# Side-chain replacements in a minibinder against a Listeria protein

The target is a cyclic nucleotide-binding domain-containing protein from Listeria. Its site is a largely hydrophobic helical surface with a loop alongside.

Target sequence: MEKLVRFLTEDHYLKSMYTKMEHWKQGEVVYCNAKDKEVIGCIMKGQAIMRFCHENGDHRLAFLDQYDLVGVENLIEWPDPIKANVYEIIALTDIMLFTARKDYYLDHMYANPKYFHCVLSQLARKSIVVQSE

Starting minibinder, 92 residues: SEEVLRLFMRDKKIQYAVRRLIMATAQAAGKEIIERKAKGSVTQDEKREIVRKFFNENWPGLEKKLAGQSLKMQQDVKDYLFELLVDAVKNV

In silico complex, binder last:
Amino acid sequence: MEKLVRFLTEDHYLKSMYTKMEHWKQGEVVYCNAKDKEVIGCIMKGQAIMRFCHENGDHRLAFLDQYDLVGVENLIEWPDPIKANVYEIIALTDIMLFTARKDYYLDHMYANPKYFHCVLSQLARKSIVVQSE
Amino acid sequence: SEEVLRLFMRDKKIQYAVRRLIMATAQAAGKEIIERKAKGSVTQDEKREIVRKFFNENWPGLEKKLAGQSLKMQQDVKDYLFELLVDAVKNV
Repeated sequence: MEKLVRFLTEDHYLKSMYTKMEHWKQGEVVYCNAKDKEVIGCIMKGQAIMRFCHENGDHRLAFLDQYDLVGVENLIEWPDPIKANVYEIIALTDIMLFTARKDYYLDHMYANPKYFHCVLSQLARKSIVVQSE
Repeated sequence: SEEVLRLFMRDKKIQYAVRRLIMATAQAAGKEIIERKAKGSVTQDEKREIVRKFFNENWPGLEKKLAGQSLKMQQDVKDYLFELLVDAVKNV
């Protein structure tokens, strides 16, 4: 995880027009998967919650901390987008969020499979959290 | 392990089936581990066997998509995904 952070913030391949360091205040919605489909994010500092909206009106919450990835599902193309699992990421503290365009991140994953391994690991972990609510 | 990841990245039908297997197995195994922990402790060996149960239930769906791959590649994919899922529940 620390190697991915260093790669995302200091590696010259990611210091391009396709990446962005965002600053968000406590209480703000920093990411919405229905709107932010072209980016993935990594929490560089701070804490957040992921709030899932179920079709039945139930809300499920997951806590996110430093170096957690956001929008990892954007790295896996159709045919099965998450239609029923709209969620938001809400800042619990002030947050630094590093974002990258998904196509730029995918190009680096092809060049270095270890980053794709990280994405799959995060997918597994987040799947557990969604159910454990 | 690198060859497995490159296969996932280049073949979108396989990648999609891998994602489904990961999500279904992690959801089911995680739920069972949490339920067992509410009734007592769960060892790492028990977590591994819980993952194996649900992984074996979901594996046939992905195995079908791997029919065009060598038997060694199929086994490498199976081993990689099983261990990825075991690691994912380690701290549950």

Every structure described here, and every gain, loss or tie, is computed rather than measured. Each trial alters the running best. Replacements always name binder residues, and the partners they touch belong to the target.

1. What follows from p.Met9Phe + p.Arg19Val + p.Gln27Glu + p.Ala67Lys? Met9 touches target Tyr110, Pro113 and Phe116, Arg19 meets Ile76 and Leu123, Gln27 meets Ser127 and Gln131, and Ala67 has no steady partner. The variant is predicted to bind more tightly and becomes the running best. Phe9 lies against target Met109, Tyr110 and Phe116, Val19 adds Trp78, Glu27 only grazes Ser127, and Lys67 remains unengaged. Better hydrophobic packing is plausible, though no replacement is isolated.

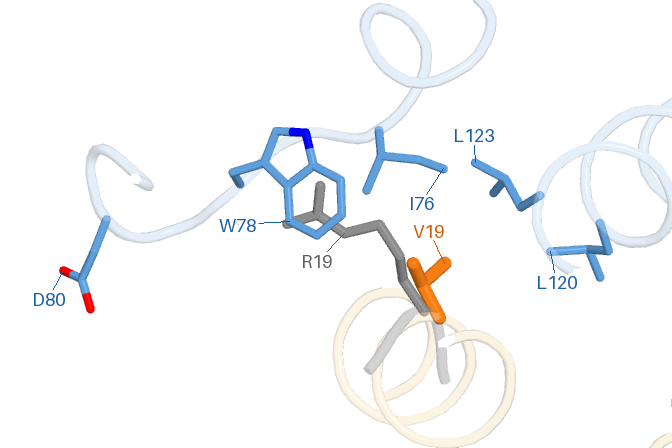
The p.Arg19Val site, with the old side chain gray, the new one orange and target residues, including Ile76, Trp78 and Leu123, blue. Only one of the repeated predictions is pictured each time, with dashes for its possible hydrogen bonds; some don't hold up in repeat predictions, and the text doesn't count them.

2. How does p.Leu5His fare, given that Leu5 rests against target Pro113 and His117? It is inferior by the score and is dropped. His5 keeps Pro113 but trades His117 for Phe116, while binder Arg6, Gln15 and Ala88 lose contacts. These scattered losses may matter more than histidine itself.

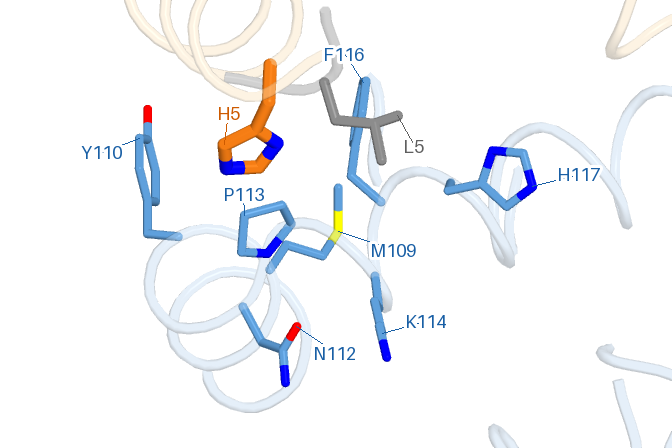
The p.Leu5His site beside target Pro113, Phe116 and His117.

3. What does p.Arg6Lys + p.Ile22Val + p.Tyr80Gly + p.Leu84Lys do? Arg6 touches target Pro113, Ile22 meets Leu120 and Ala124, Tyr80 hydrogen-bonds to His117, and Leu84 meets Leu120. This design is predicted to bind far more weakly and is discarded. Lys6 and Gly80 have no steady partners, Val22 keeps only Ala124, and Lys84 shifts to His117. Losing the tyrosine bond and disturbing the packing around target Leu120 probably both contribute.

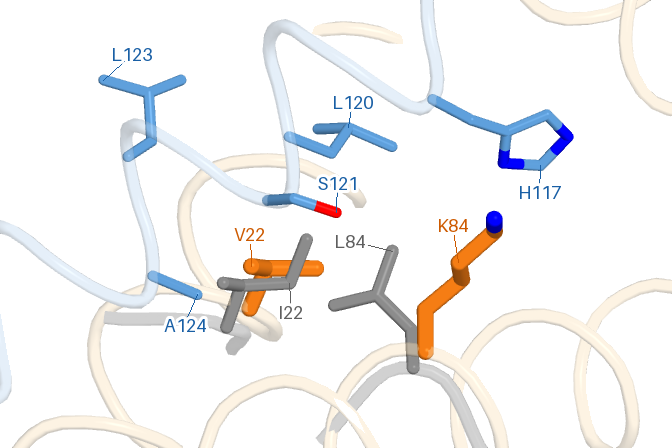
Replacements p.Leu84Lys and p.Ile22Val near target His117, Leu120 and Ala124.

4. What comes of p.Val18Ala, where Val18 makes no lasting target contact? The variant is superior by the score and becomes the running best. Ala18 makes none either, so the contacts do not explain the gain.

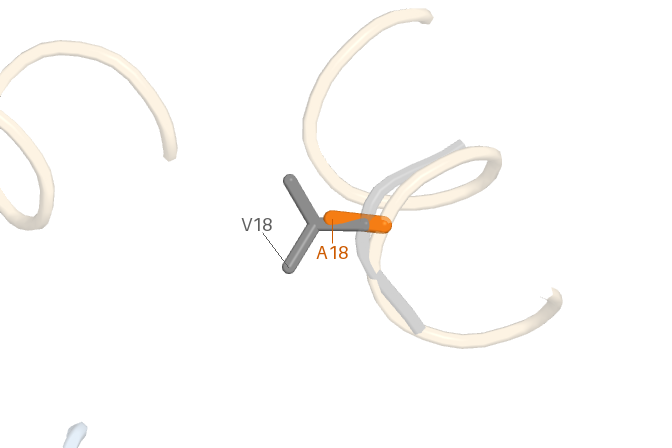
The p.Val18Ala site, with no target residue near enough to draw.

5. How does p.Leu5Gln + p.Val19Tyr + p.Met23Leu + p.Gly30Met compare? Leu5 touches target Pro113, Lys114, Phe116 and His117, and Val19 meets Ile76, Trp78 and Leu123. Met23 grazes Trp78 and Ser127, and Gly30 grazes Ile128. The set is far inferior by the score and is rejected. No reliable placement emerges, so crowding by Tyr19 is only a guess.

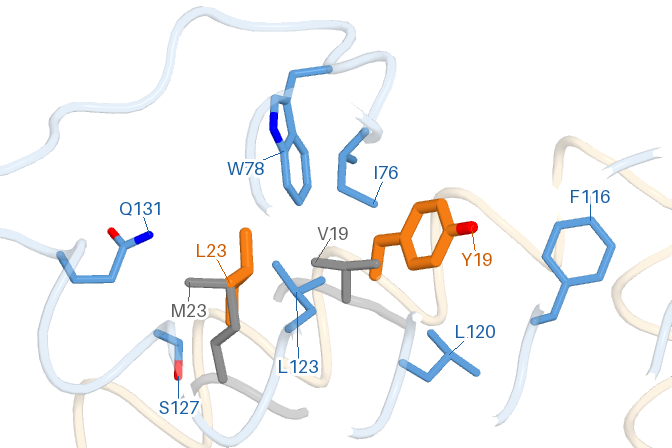
Replacements p.Val19Tyr and p.Met23Leu with target Ile76, Trp78, Leu123 and Ser127.

6. What happens with p.Phe9Met + p.Val19Arg + p.Ala26Asn + p.Gly30Val? Phe9 touches target Met109, Pro113 and Phe116, Val19 meets Ile76, Trp78 and Leu123, Ala26 meets Ala124, and Gly30 skims Ile128. Predicted to bind far more weakly, the variant is dropped. Met9 loses Met109 and Arg19 loses Trp78, although Asn26 hydrogen-bonds to the Ala124 backbone and Val30 contacts Ile128. Undoing two replacements from trial 1 may outweigh those additions.

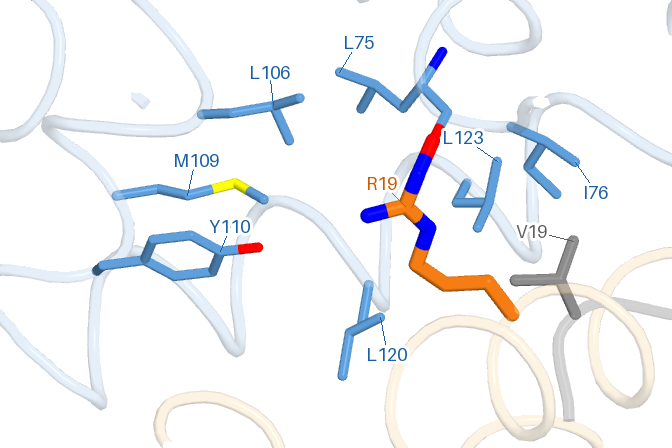
The p.Val19Arg site near target Ile76, Leu120 and Leu123.

7. What is the effect of p.Phe8Trp + p.Val92Ala, where Phe8 touches target Phe116 and Leu120, and Val92 touches Ile128? The pair is inferior by the score and is not kept. Trp8 retains both partners, while Ala92 hardly reaches Ile128, which binder Val89 now contacts. Extra bulk at position 8 or lost bulk at 92 could be responsible.

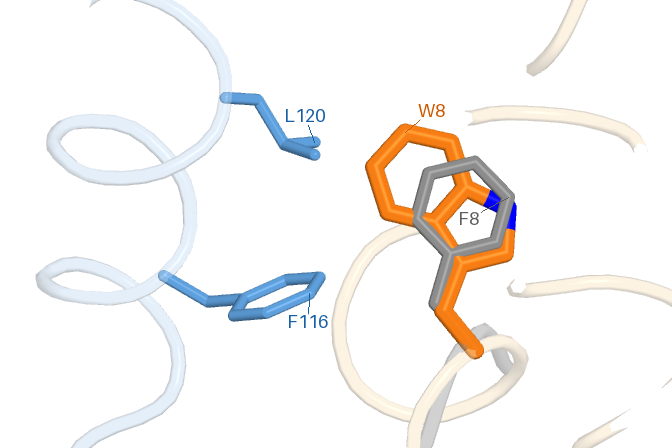
The p.Phe8Trp site beside target Phe116 and Leu120.

8. Where does p.Gly30Ser + p.Leu84Val + p.Asp87Glu + p.Ala88Ser lead? Gly30 skims target Ile128, Leu84 meets His117 and Leu120, Asp87 forms a salt bridge with Arg125, and Ala88 brushes Ala124, Arg125 and Ile128. The score is about level, and the running best stands. Ser30 hydrogen-bonds to the Val129 backbone and Ser88 contacts Ala124, perhaps offsetting looser packing by Val84 and the lost bridge.

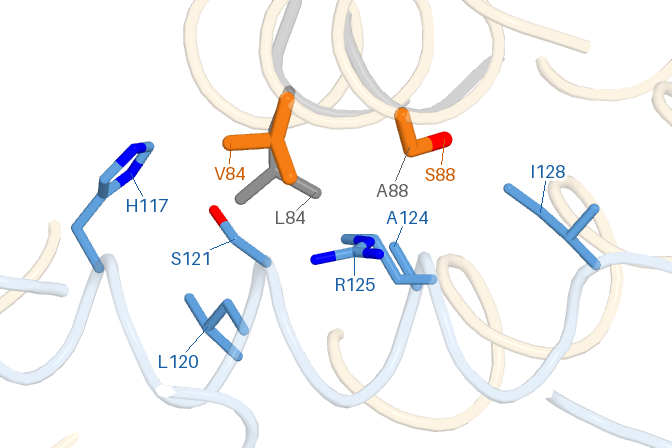
Replacements p.Leu84Val and p.Ala88Ser facing target His117, Leu120, Ala124 and Arg125.

9. How does p.Leu85Ile fare, with Leu85 just brushing target Ala124? Predicted binding is about the same, and leucine stays. Ile85 has no steady partner, suggesting that the light contact contributes little.

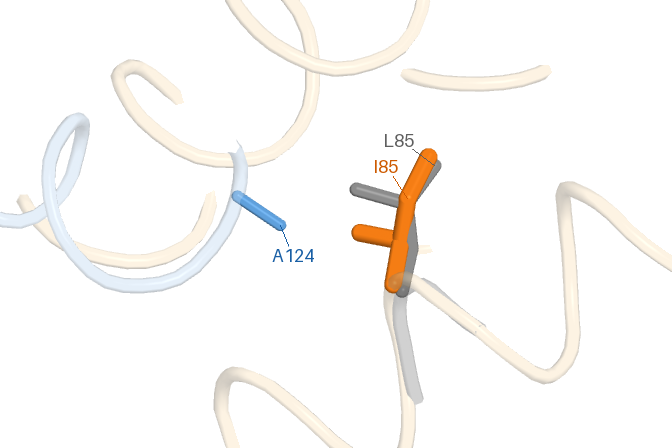
The p.Leu85Ile site near target Ala124.

10. What does p.Asp87Gln do, given the salt bridge from Asp87 to target Arg125? It roughly ties by the score and is not adopted. Gln87 makes no lasting contact. The bridge may be worth little, as is common when water competes for surface charges.

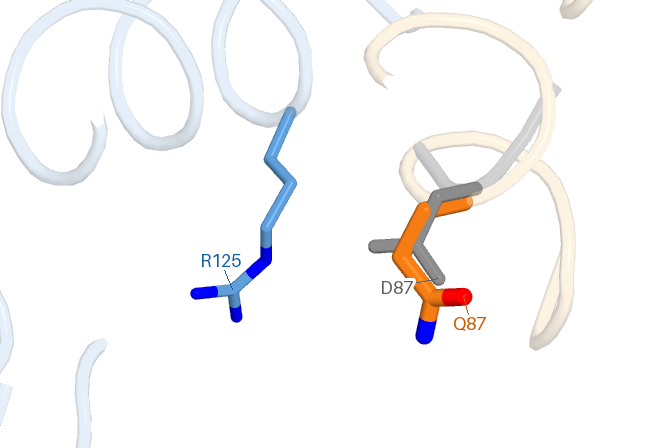
The p.Asp87Gln site opposite target Arg125.

11. What results from p.Val19Leu + p.Tyr80Arg? Val19 touches target Ile76, Trp78 and Leu123, while Tyr80 hydrogen-bonds to His117 and contacts Leu120. The pair is predicted to bind far more weakly and is discarded. The complex cannot be modelled with confidence. A poorer fit at position 19, loss of the tyrosine, or both could be the cause.

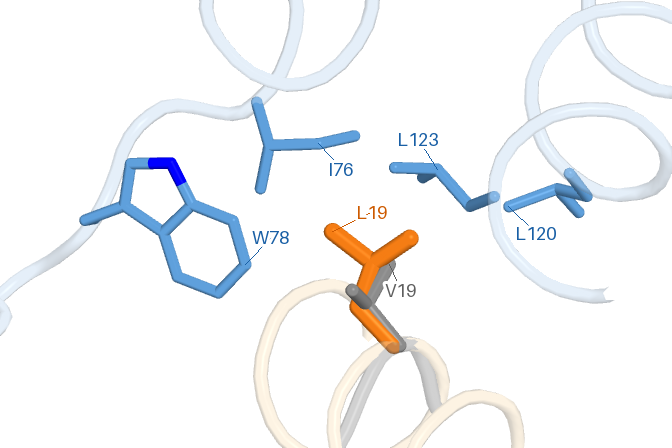
Replacement p.Val19Leu, laid onto the earlier design's pose, with target Ile76, Trp78 and Leu123.

12. How does p.Val92Leu compare, where the terminal Val92 rests against target Ile128? The score hardly moves, so valine remains. Leu92 keeps that contact, suggesting that either aliphatic side chain serves.

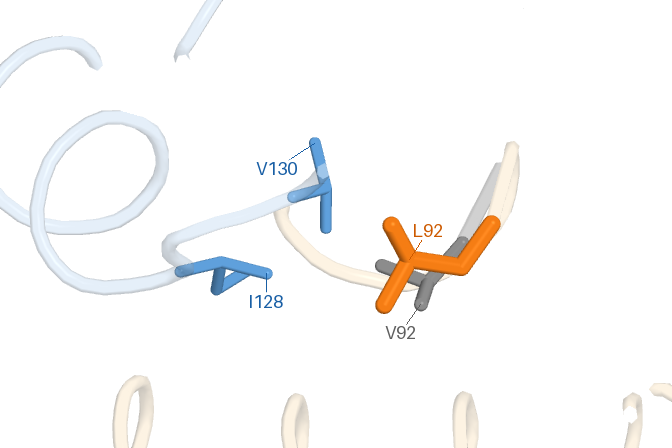
The p.Val92Leu site beside target Ile128 and Val130.

13. What comes of p.Ala88Ile, where Ala88 lightly touches target Ala124, Arg125 and Ile128? Predicted binding is essentially unchanged, and alanine stays. Ile88 lies against Ser121, Ala124 and Arg125, and binder Met23, Ala26 and Glu27 gain contacts while Ile22 loses Ala124. The added contacts apparently bring no net benefit.

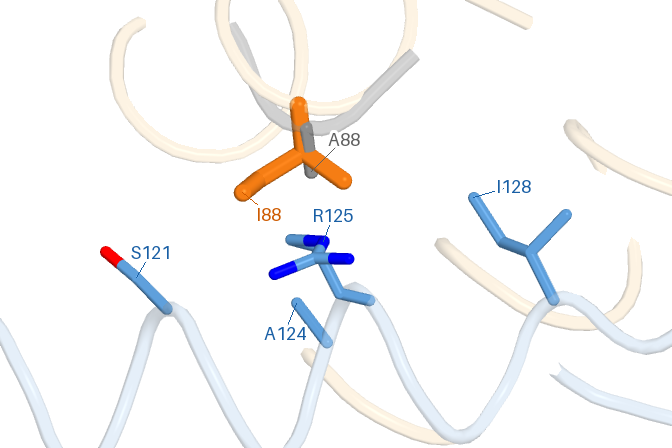
The p.Ala88Ile site among target Ser121, Ala124, Arg125 and Ile128.

14. What happens with p.Lys13Pro + p.Tyr16Arg + p.Val19Arg + p.Ala26Asn? Lys13 has no steady partner, Tyr16 touches target Trp78 and Pro79, Val19 meets Ile76, Trp78 and Leu123, and Ala26 meets Ala124. Far inferior by the score, the set is rejected. Its position on the target is uncertain, but proline may disturb the binder's second helix, and the arginines may suit the hydrophobic loop residues poorly.

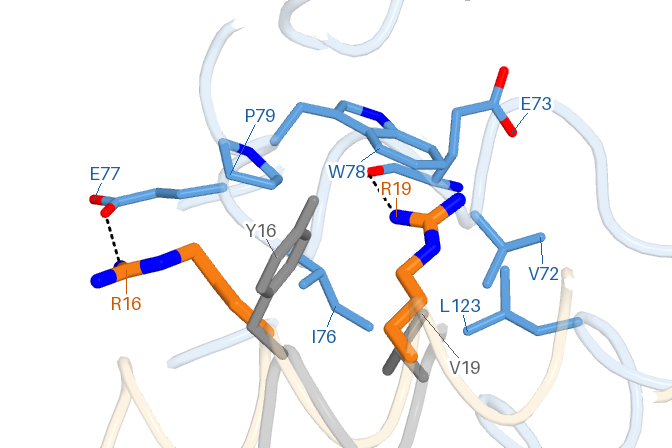
Replacements p.Val19Arg and p.Tyr16Arg by target Ile76, Glu77, Trp78 and Pro79.

15. What is the effect of p.Arg6Pro, where Arg6 in the first helix touches target Pro113? The design is comparable by the score, and arginine is retained. Pro6 keeps the contact, which therefore seems not to need a charge.

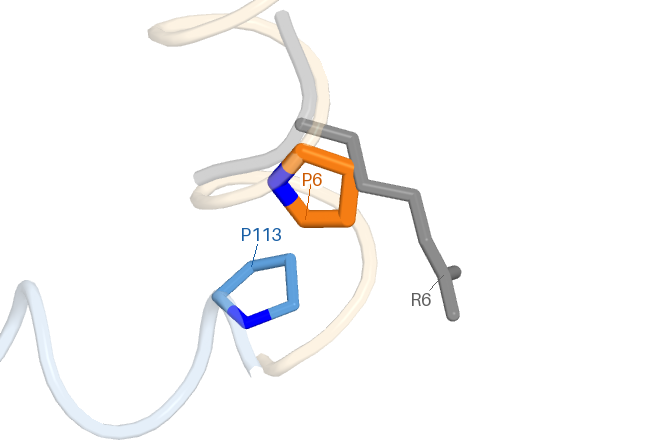
The p.Arg6Pro site next to target Pro113.

16. Where does p.Gln15Trp + p.Ala26Leu + p.Glu27His + p.Tyr80Asn lead? Gln15 touches target Phe116, Ala26 meets Ala124, Glu27 grazes Ser127, and Tyr80 engages His117 and Leu120. The variant is predicted to bind far more weakly and is dropped. No dependable arrangement is found. Crowding at positions 15 and 26 and loss of the tyrosine are possible causes.

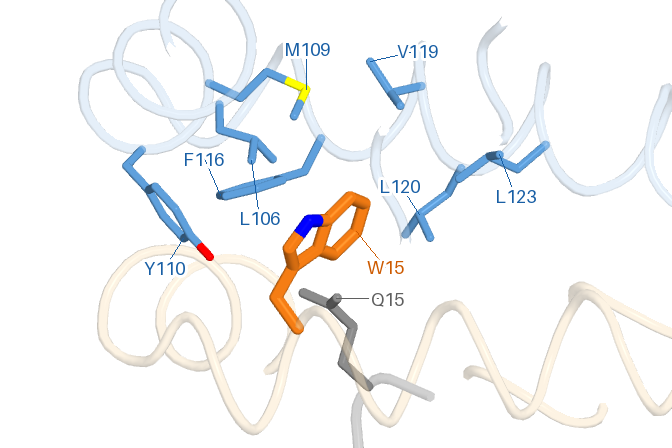
The p.Gln15Trp site near target Met109, Phe116 and Leu120.

17. How does p.Leu5His + p.Phe8Val fare? Leu5 touches target Pro113, Lys114, Phe116 and His117, and Phe8 meets Phe116 and Leu120. The pair is predicted to bind more tightly and becomes the running best. His5 keeps Pro113 and Lys114, Val8 keeps Phe116, and binder Arg10 gains a hydrogen bond to the backbone of target Tyr110. Since His5 alone was unfavorable in trial 2, the smaller Val8 may let the helix settle differently, though Ala18 is also present now.

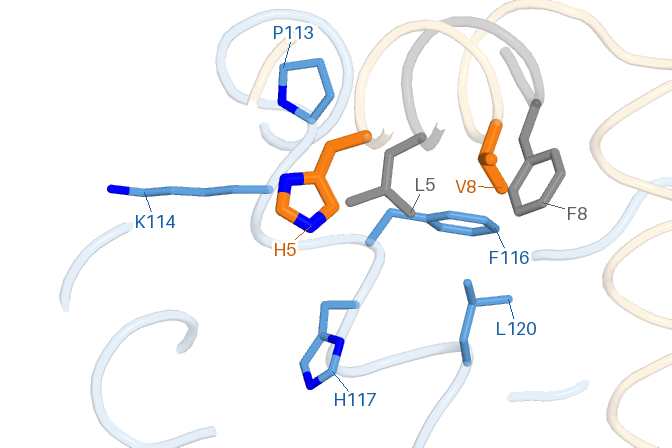
Replacements p.Leu5His and p.Phe8Val with target Pro113, Lys114, Phe116 and Leu120.

18. What follows from p.Val8Leu + p.Asp87Trp, where Val8 touches target Phe116 and Asp87 pairs with Arg125? The result is about even by the score, and neither is kept. Leu8 retains Phe116, while Trp87 lies against Ser121 and Arg125, with a backbone hydrogen bond to the latter. The exchanged contacts appear to be of similar worth.

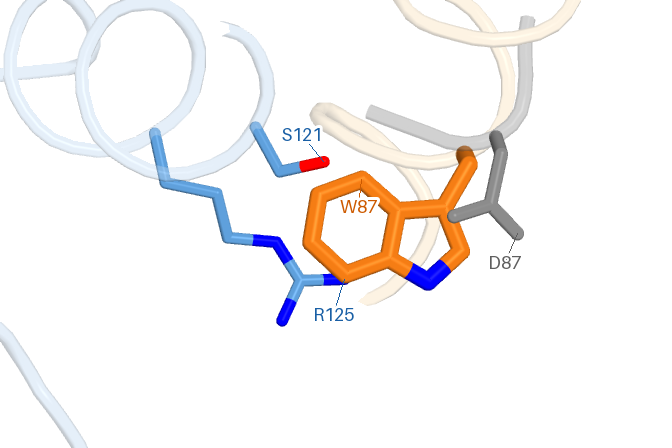
The p.Asp87Trp site beside target Ser121 and Arg125.

The overall best is the design from trial 17, carrying p.Leu5His + p.Phe8Val + p.Met9Phe + p.Val18Ala + p.Arg19Val + p.Gln27Glu + p.Ala67Lys. It is predicted to bind far more tightly than the start, and its interface is modelled with confidence.

Final sequence: SEEVHRLVFRDKKIQYAAVRLIMATAEAAGKEIIERKAKGSVTQDEKREIVRKFFNENWPGLEKKLKGQSLKMQQDVKDYLFELLVDAVKNV

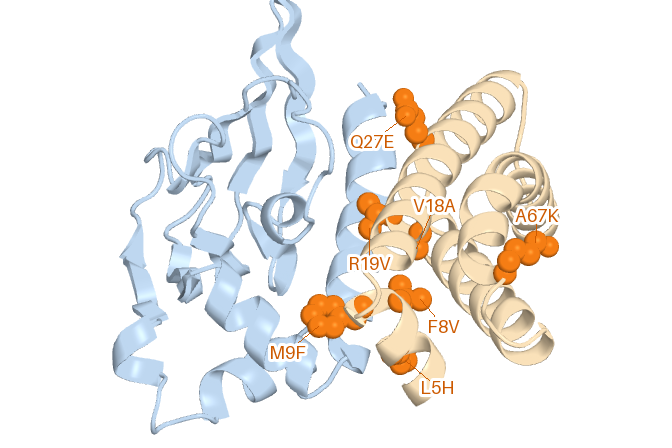
The whole final complex, with the target pale blue, the binder pale orange and side chains that differ from the start as orange spheres.

The predictions favor hydrophobic side chains of fitting size at the center of the interface. Binder Phe9 sets an aromatic ring against target Leu106, Met109, Tyr110, Pro113 and Phe116. Compact Val19 meets target Ile76, Trp78 and Leu123, with binder Tyr16 covering Trp78 and Pro79. Binder Tyr80 hydrogen-bonds to target His117, while aliphatic Ile22 and Leu84 cover Leu120 and small Ala26 faces Ala124. These positions change only in combinations, so their individual importance is inferred.

The predictions also favor alanine at binder position 18, and His5 together with Val8. Positions 6, 85, 87, 88 and 92 tolerate the single replacements tried, and the salt bridge to target Arg125 appears dispensable. The changes to avoid are enlarging binder Val19 or Ala26 and removing Tyr80, since every combination that does so is predicted to bind far more weakly.